A tyrosine on a helix of the target, an Fe-S metabolism associated domain-containing protein, lay amid the site studied here, with a tryptophan, a methionine and several charged residues around it. The binder was a nanobody (VHH).

Target sequence: MAQAAFEELVEDFEFLDDWEDRYRLVIEEGKAMAPLDAALKVPATKVEGCASQVWLHVTPEDGVMQFEGESDAMIVNGLIAVLRKLYCGAALSEVVAIDARAEMARLGLNDHLSAQRSNGLRAMIERIRDVAAKSL

Starting nanobody: EVQLVESGGGVVQPGGSLRLSCAASGFNFSGDIMSWVRQAPGKGPEWVSSIFPSGRLTMYADSVKGRFTISRDNSKNTLYLQMNSLRPEDTALYYCAKDDDMSPYFERSSQGTLVTVSS

Predicted starting complex, target first:
Amino acid sequence: MAQAAFEELVEDFEFLDDWEDRYRLVIEEGKAMAPLDAALKVPATKVEGCASQVWLHVTPEDGVMQFEGESDAMIVNGLIAVLRKLYCGAALSEVVAIDARAEMARLGLNDHLSAQRSNGLRAMIERIRDVAAKSL
Amino acid sequence: EVQLVESGGGVVQPGGSLRLSCAASGFNFSGDIMSWVRQAPGKGPEWVSSIFPSGRLTMYADSVKGRFTISRDNSKNTLYLQMNSLRPEDTALYYCAKDDDMSPYFERSSQGTLVTVSS
Repeated sequence: MAQAAFEELVEDFEFLDDWEDRYRLVIEEGKAMAPLDAALKVPATKVEGCASQVWLHVTPEDGVMQFEGESDAMIVNGLIAVLRKLYCGAALSEVVAIDARAEMARLGLNDHLSAQRSNGLRAMIERIRDVAAKSL
Repeated sequence: EVQLVESGGGVVQPGGSLRLSCAASGFNFSGDIMSWVRQAPGKGPEWVSSIFPSGRLTMYADSVKGRFTISRDNSKNTLYLQMNSLRPEDTALYYCAKDDDMSPYFERSSQGTLVTVSS
């Protein structure tokens, strides 16, 4: 079962027919997200394979997924905020079971993300899922 | 190759106005989100404003809302920033950016245009 916060976001996207409106909504989600502590912007948290700088600090706690992140690109910050709605608060077994590719496709932005953005999104998803799997 | 050339900067008194232009070439300008970014002396870059390809949707940093207006002319591959009610804290080097990232950082493909607001 997808997180309630993510389902609410999907509902908001369903009322937007124009990709520019959907893209802007993702950016607004990123702007509302708390910035990552500068001390956590280190090689250990950096996500490789992204054209922009991306950091994820993945800290599952008591069998529940938690992470923070930041990017110097606003759209990537928005993607991080969306991934937080999808994964944060979910049991680690649910995180591993979620088809993130299918869930993210429900936002209707796939045709409007460059190959570099799509690769970066995949890299972030893999990092989160890997930590969840190792922490079960 | 992407080229962006900013112009229109200068020295102006507080409360004044300036209009910045950015001439673009080497990419599909009409298909890209375009942004203005500024960097004040001794500070990091700050995102100012963005405009979507259609021109219909615009976004602004809180510090400039109501004073600055971003616009584009896709037939001339030109981006604009109308800056009104200028304040000393608007003093910065202003850059335009071709970017679906809306990042305050860009490669050194342009020199920017300097805006100085002082009495």

All structures were predicted, and every verdict on binding was computed from them rather than measured. Numbering is sequential along each chain and follows no antibody scheme.

That tyrosine, Y23, belonged to a target stretch from D18 to I27 that faced binder residue 33 in CDR1 and residues 52 to 59 around CDR2. The binder's CDR3 reached target A73, M74 and R117, and its framework residue W47 also rested on M74. Each variant was made from the best design so far, called the parent.

## Variant 1: I33F

Binder I33 lay against target Y23. Its replacement with phenylalanine likely favored complex formation. F33 kept Y23 and also reached target W19, although binder M59 lost contact with target R24. The larger, flat ring probably suited the neighboring aromatic side chains. I33F was carried forward.

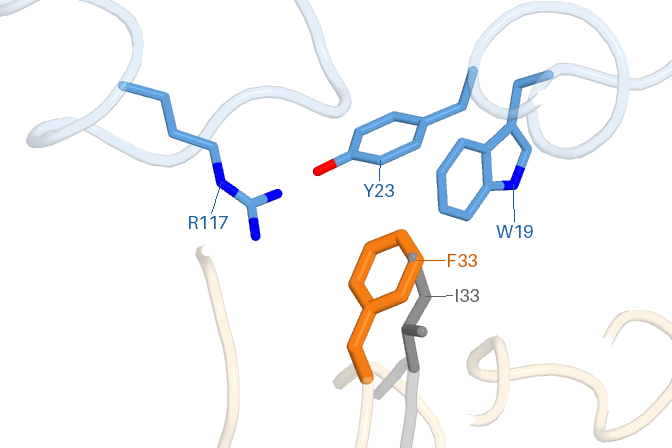
I33F beside target W19, Y23 and R117, with the old side chain gray, the new one orange and target residues blue. These views use one predicted model apiece and draw its polar contacts as dashes; some don't hold up in repeat predictions, and the text doesn't count them.

## Variant 2: D100S

In the new parent, CDR3 residue D100 only grazed target Y23, I75, S114 and R117. The binder was modified through D100S, and its predicted affinity held steady. Serine brushed Y23 alone, and binder D101 lost its backbone hydrogen bond with target M74. The acidic side chain at 100 apparently added little, and the parent was kept.

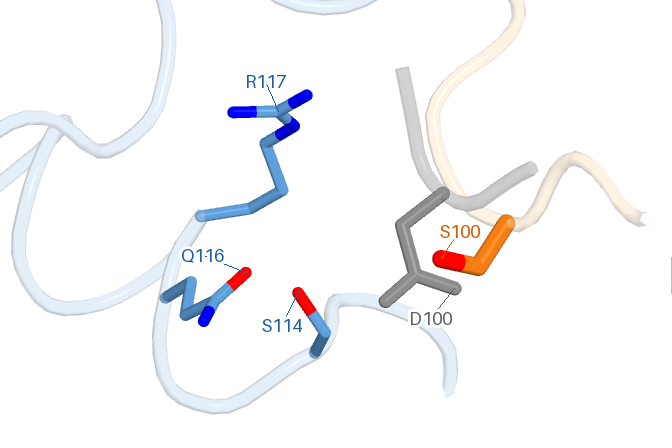
D100S with target S114, Q116 and R117.

## Variant 3: D101W

Binder D101 formed a salt bridge with target R117 and a backbone-to-backbone hydrogen bond with M74. The model suggested that D101W left affinity lower than before. Tryptophan made neither bond and merely skimmed target A73 and R117. Binder M102 also came away from target I27 and M74, though M59 regained R24. The bulky ring may have unseated this part of CDR3.

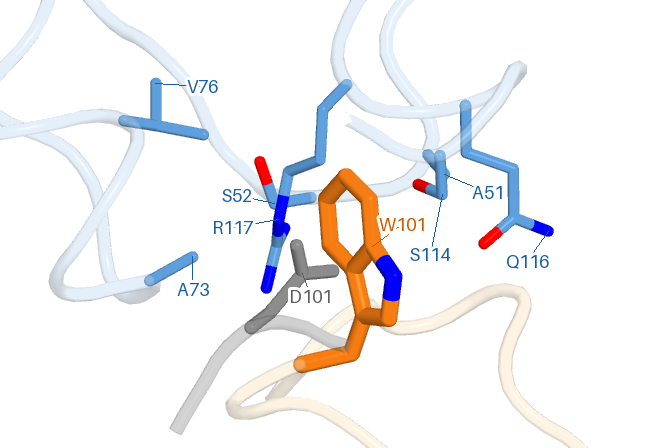
D101W among target residues including A73, V76 and R117.

## Variant 4: S54K and M102V

Binder S54 hydrogen-bonded to target E20 through both backbone and side chain, while M102 lay against target I27 and M74. With S54K and M102V together, binding was expected to decrease sharply relative to the parent.

K54 kept the backbone bond and gained a salt bridge with target D18, but the serine's side-chain bond was gone. V102 only grazed target D72. Binder F33 shifted from W19 and Y23 onto I27 and M74, and D101 lost its backbone bond to M74. Valine may have been too short to fill methionine's place, but neither replacement was tested alone.

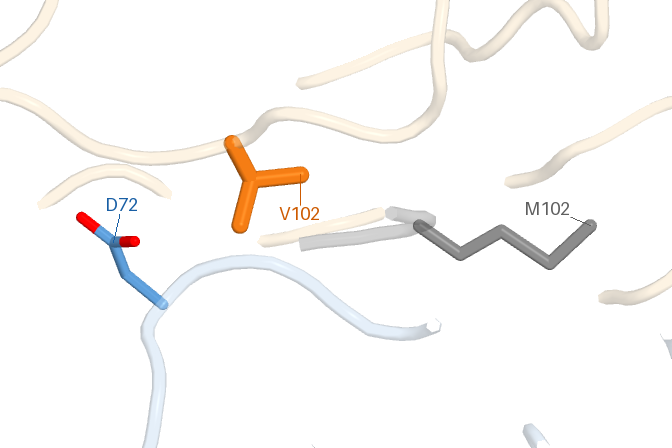
M102V near target D72, with the old binder laid onto the new pose.

## Variant 5: F33W

Binder F33 spanned target W19 and Y23. After F33W, the binder was predicted to hold the target far more loosely than the parent did. W33 touched target W19, I75 and R117 but left Y23, and binder F52 lost target R24. New contacts from binder D99 to R117 and from M102 to I75 did not compensate. The double ring was probably too large to sit where phenylalanine had.

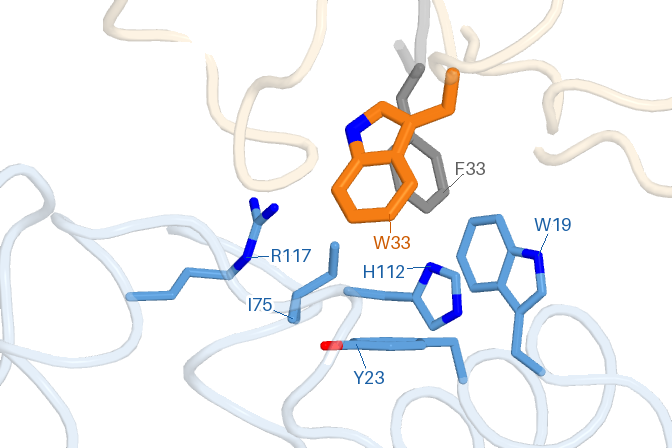
F33W with target W19, Y23, I75, H112 and R117.

## Variant 6: T58Q

Binder T58, at the end of CDR2, had only a glancing contact with target R24. T58Q likely left complex formation unaffected. Glutamine found no lasting partner, although neighboring L57 picked up target D21. Position 58 seemed to lie outside the working interface, and the replacement was not retained.

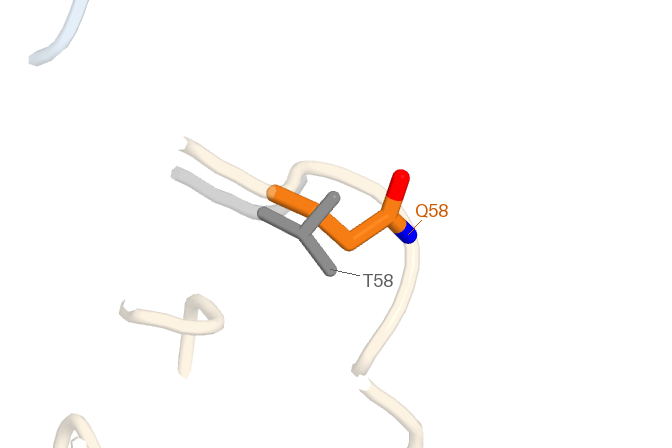
T58Q, with no target residue near enough to be drawn.

## Variant 7: D100Q

Glutamine replaced binder D100, which lightly touched target Y23, I75, S114 and R117. With this modification, computed affinity stayed about level. Q100 hydrogen-bonded to Y23 through its backbone, which requires no particular side chain. Like serine before it, glutamine pointed to a tolerant position. The parent stayed unchanged.

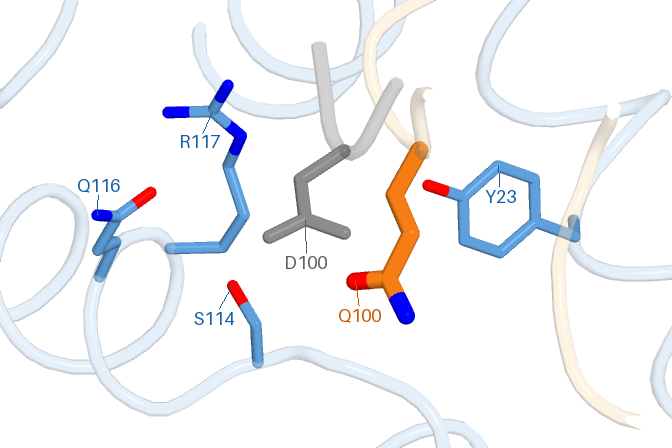
D100Q with target Y23, S114, Q116 and R117.

## Variant 8: D101G and Y105H

In CDR3, D101 bonded to the backbone of target M74 and paired with R117, while Y105 rested on target D72. The model suggested that D101G with Y105H left affinity higher than before.

G101 made backbone-to-backbone hydrogen bonds with both M74 and I75, and H105 stayed on D72. Binder D99 took up a salt bridge with R117, and S103 settled against target A73. Glycine, flexible and without a side chain, may have let the loop approach the target backbone, though its share could not be separated from histidine's. Both replacements joined I33F in the parent.

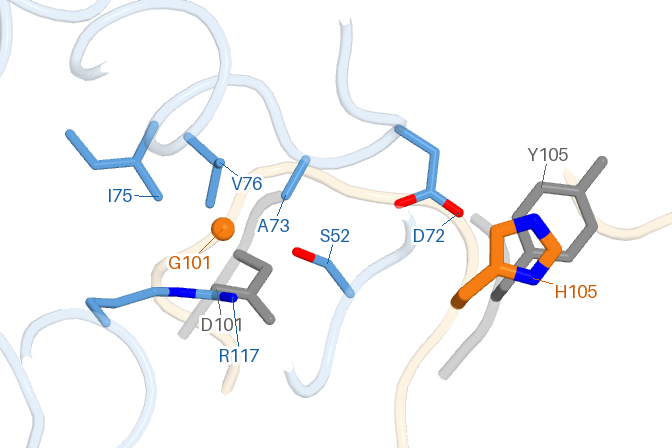
D101G and Y105H among target residues including D72, A73, I75 and R117.

## Variant 9: F52M

Binder F52 sat against target E20, Y23 and R24. Once F52M was introduced, binding was expected to fall far below that of the parent. The complex could not be modelled with confidence, so no new contacts could be trusted. A flexible methionine was plausibly a poor substitute for a rigid ring lying across the helix.

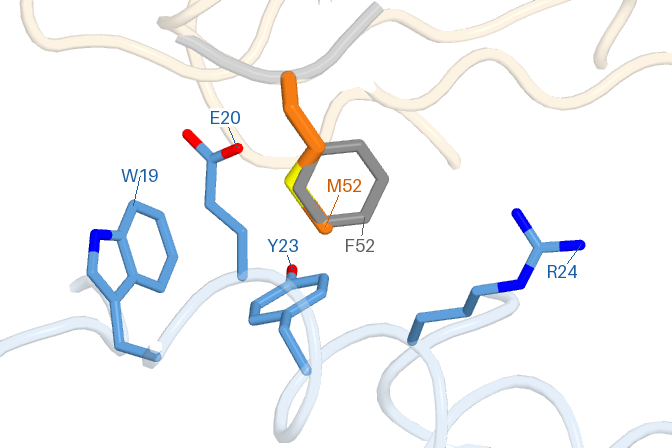
F52M with target W19, E20, Y23 and R24.

## Variant 10: F33M and R56Y

Binder F33 touched target W19 and Y23, and R56 formed salt bridges with target D18 and D21. After F33M and R56Y, the binder's predicted grip was much looser than the parent's. M33 only brushed target Y23, I27 and M74, Y56 had no stable contact, and binder D100 lost its backbone bond to Y23. Aromatic packing and charge pairing disappeared together, so either could have contributed.

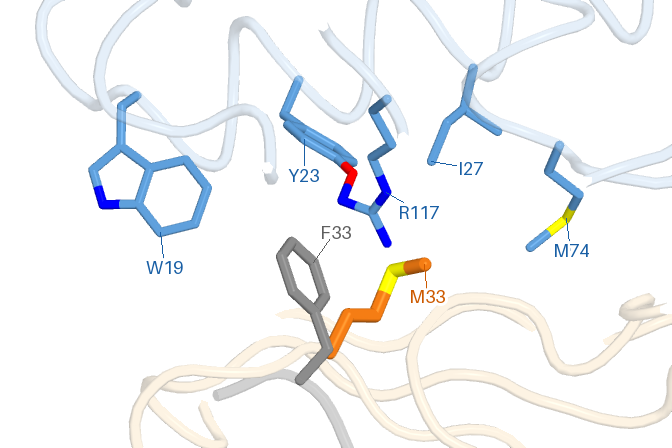
F33M with target W19, Y23, I27, M74 and R117.

## Variant 11: P53R

Binder P53, in CDR2, leaned on target W19. P53R likely disfavored complex formation, and by a wide margin. Arginine still touched W19 and made a backbone hydrogen bond to target E20. However, binder S54 lost its own backbone bond to E20, and both F52 and L57 lost target R24. Proline restricts the backbone and may have held the loop in a shape that fitted the helix.

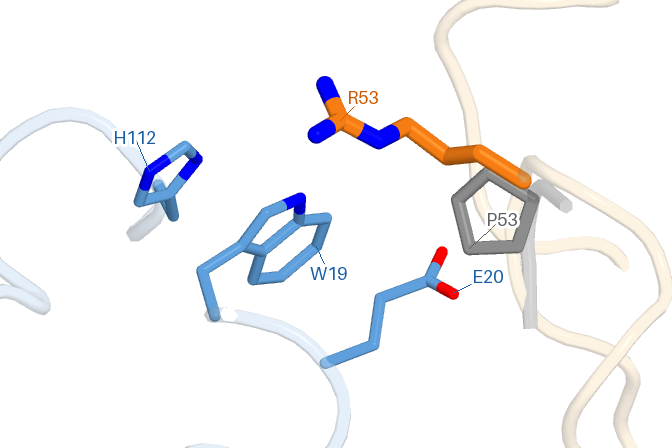
P53R with target W19, E20 and H112.

## Variant 12: R56G and H105Q

Binder R56 paired with target D18 and D21, and H105 lay on target D72. The binder was altered through R56G and H105Q, and its modelled affinity fell steeply. G56 made no persistent contact, while Q105 rested on the target's Q53 instead of D72. The lost salt bridges were a plausible cause, although the change at 105 could also have mattered.

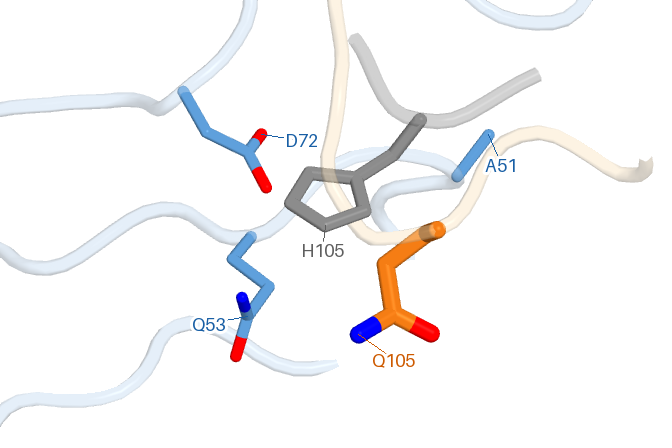
H105Q with target A51, Q53 and D72.

## Variant 13: F33M

Methionine again replaced binder F33, the partner of target W19 and Y23, this time alone. The model suggested that F33M left affinity far lower than before. M33 touched only Y23, while binder F52 picked up W19. Of the residues tried at 33, only phenylalanine lay against both target rings, which probably explained its advantage over isoleucine, tryptophan and methionine.

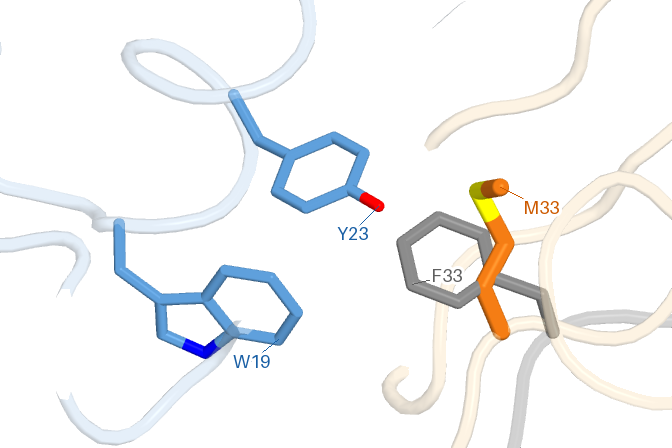
F33M with target W19 and Y23.

## Variant 14: P53I

Isoleucine replaced binder P53, which rested on target W19. For this variant, binding was expected to decrease greatly relative to the parent. I53 kept W19 and added a backbone hydrogen bond to target E20. In CDR3, D100 moved its backbone bond from target Y23 to R117, and D99 lost its salt bridge with R117.

The local contacts did not explain so large a drop. Since charged and hydrophobic replacements both fared badly while still touching W19, proline's backbone shape was probably what counted.

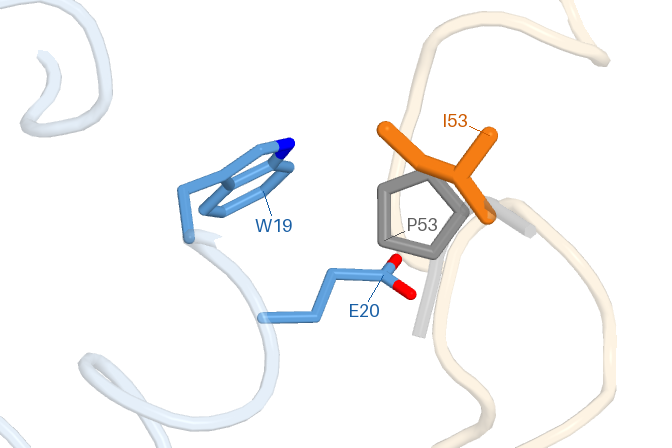
P53I with target W19 and E20.

## Variant 15: R56S and L57F

Binder R56 bridged target D18 and D21, and L57 lay across target E20, D21 and R24. After R56S and L57F, the binder was predicted to hold on more loosely than the parent. S56 hydrogen-bonded to E20, and F57 kept only R24. Binder F52 gained target I27, and D100 bonded to the backbone of target S114. These gains apparently did not offset the lost salt bridges and narrower packing, whose separate costs were unknown.

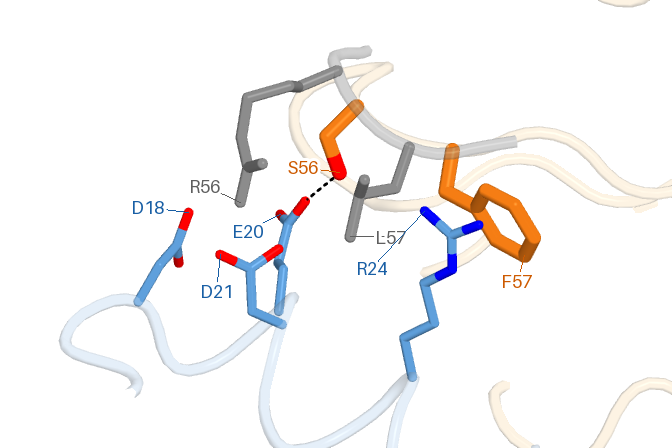
R56S and L57F with target D18, E20, D21 and R24.

## Variant 16: P104V

Binder P104, in CDR3, scarcely reached target D72. P104V likely made little difference to complex formation. Valine had no consistent contact with the target. Unlike P53, this proline seemed peripheral and replaceable, but with no gain the parent was kept.

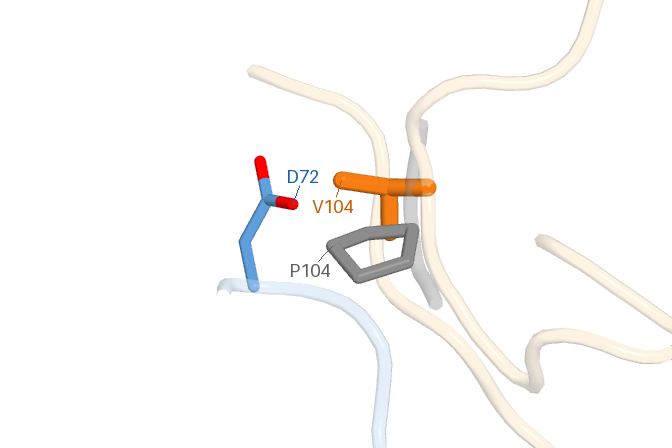
P104V near target D72.

## Variant 17: L57Y and G101D

Binder L57 touched target E20, D21 and R24, while G101 bonded to the backbones of target M74 and I75. The binder was modified through L57Y and G101D, and its predicted affinity fell.

Y57 kept leucine's contacts and added a hydrogen bond to D21, and binder M59 reached M74. The restored D101 lost both backbone bonds and paired with target R117 in place of binder D99. This fitted the idea that a side chain at 101 hindered close approach, though a cost from L57Y could not be excluded.

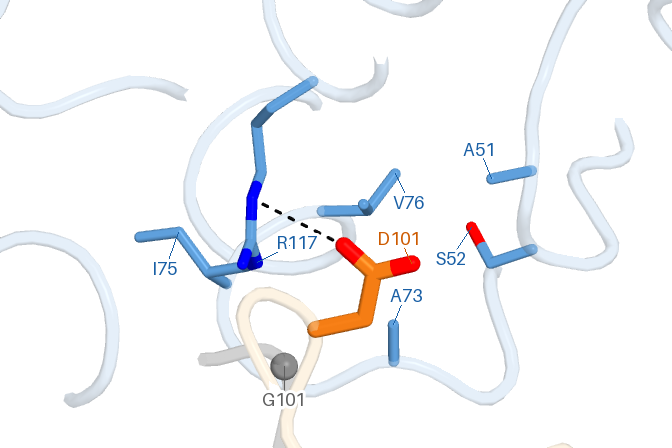
G101D among target residues including A73, I75, V76 and R117.

## The resulting design

The best design was variant 8, which carried I33F, D101G and Y105H and was predicted to bind far better than the starting nanobody. Its interface was modelled with confidence.

Final sequence: EVQLVESGGGVVQPGGSLRLSCAASGFNFSGDFMSWVRQAPGKGPEWVSSIFPSGRLTMYADSVKGRFTISRDNSKNTLYLQMNSLRPEDTALYYCAKDDGMSPHFERSSQGTLVTVSS

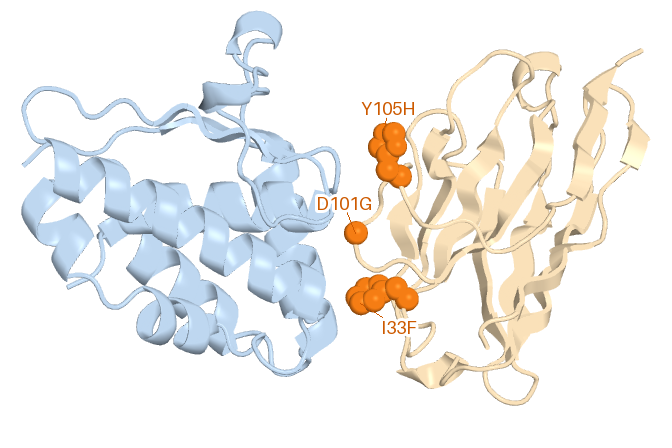
The whole final complex, with the target pale blue, the binder pale orange and side chains that differ from the start as orange spheres.

## What this target wanted

Against target W19 and Y23, the predictions favored phenylalanine at binder position 33. Beside it they favored the ring of F52 across the helix and the rigid P53 on W19. The target's acidic D18, E20 and D21 were best met by a small hydrogen-bonding S54, a positive R56 and an aliphatic L57, although that evidence came only from paired replacements.

In CDR3, with the same caution, the predictions favored glycine at 101 against the backbone of target M74 and I75, and a long hydrophobic M102 on target I27 and M74. In that arrangement, binder H105 rested on target D72, and D99 and D100 paired with target R117. Binder positions 58 and 104 tolerated the replacements tried, as did 100 while 101 was still aspartate.

The changes to avoid, by these predictions, were methionine or tryptophan at 33, methionine at 52, loss of proline at 53, bulk at 101 and probably loss of the positive charge at 56.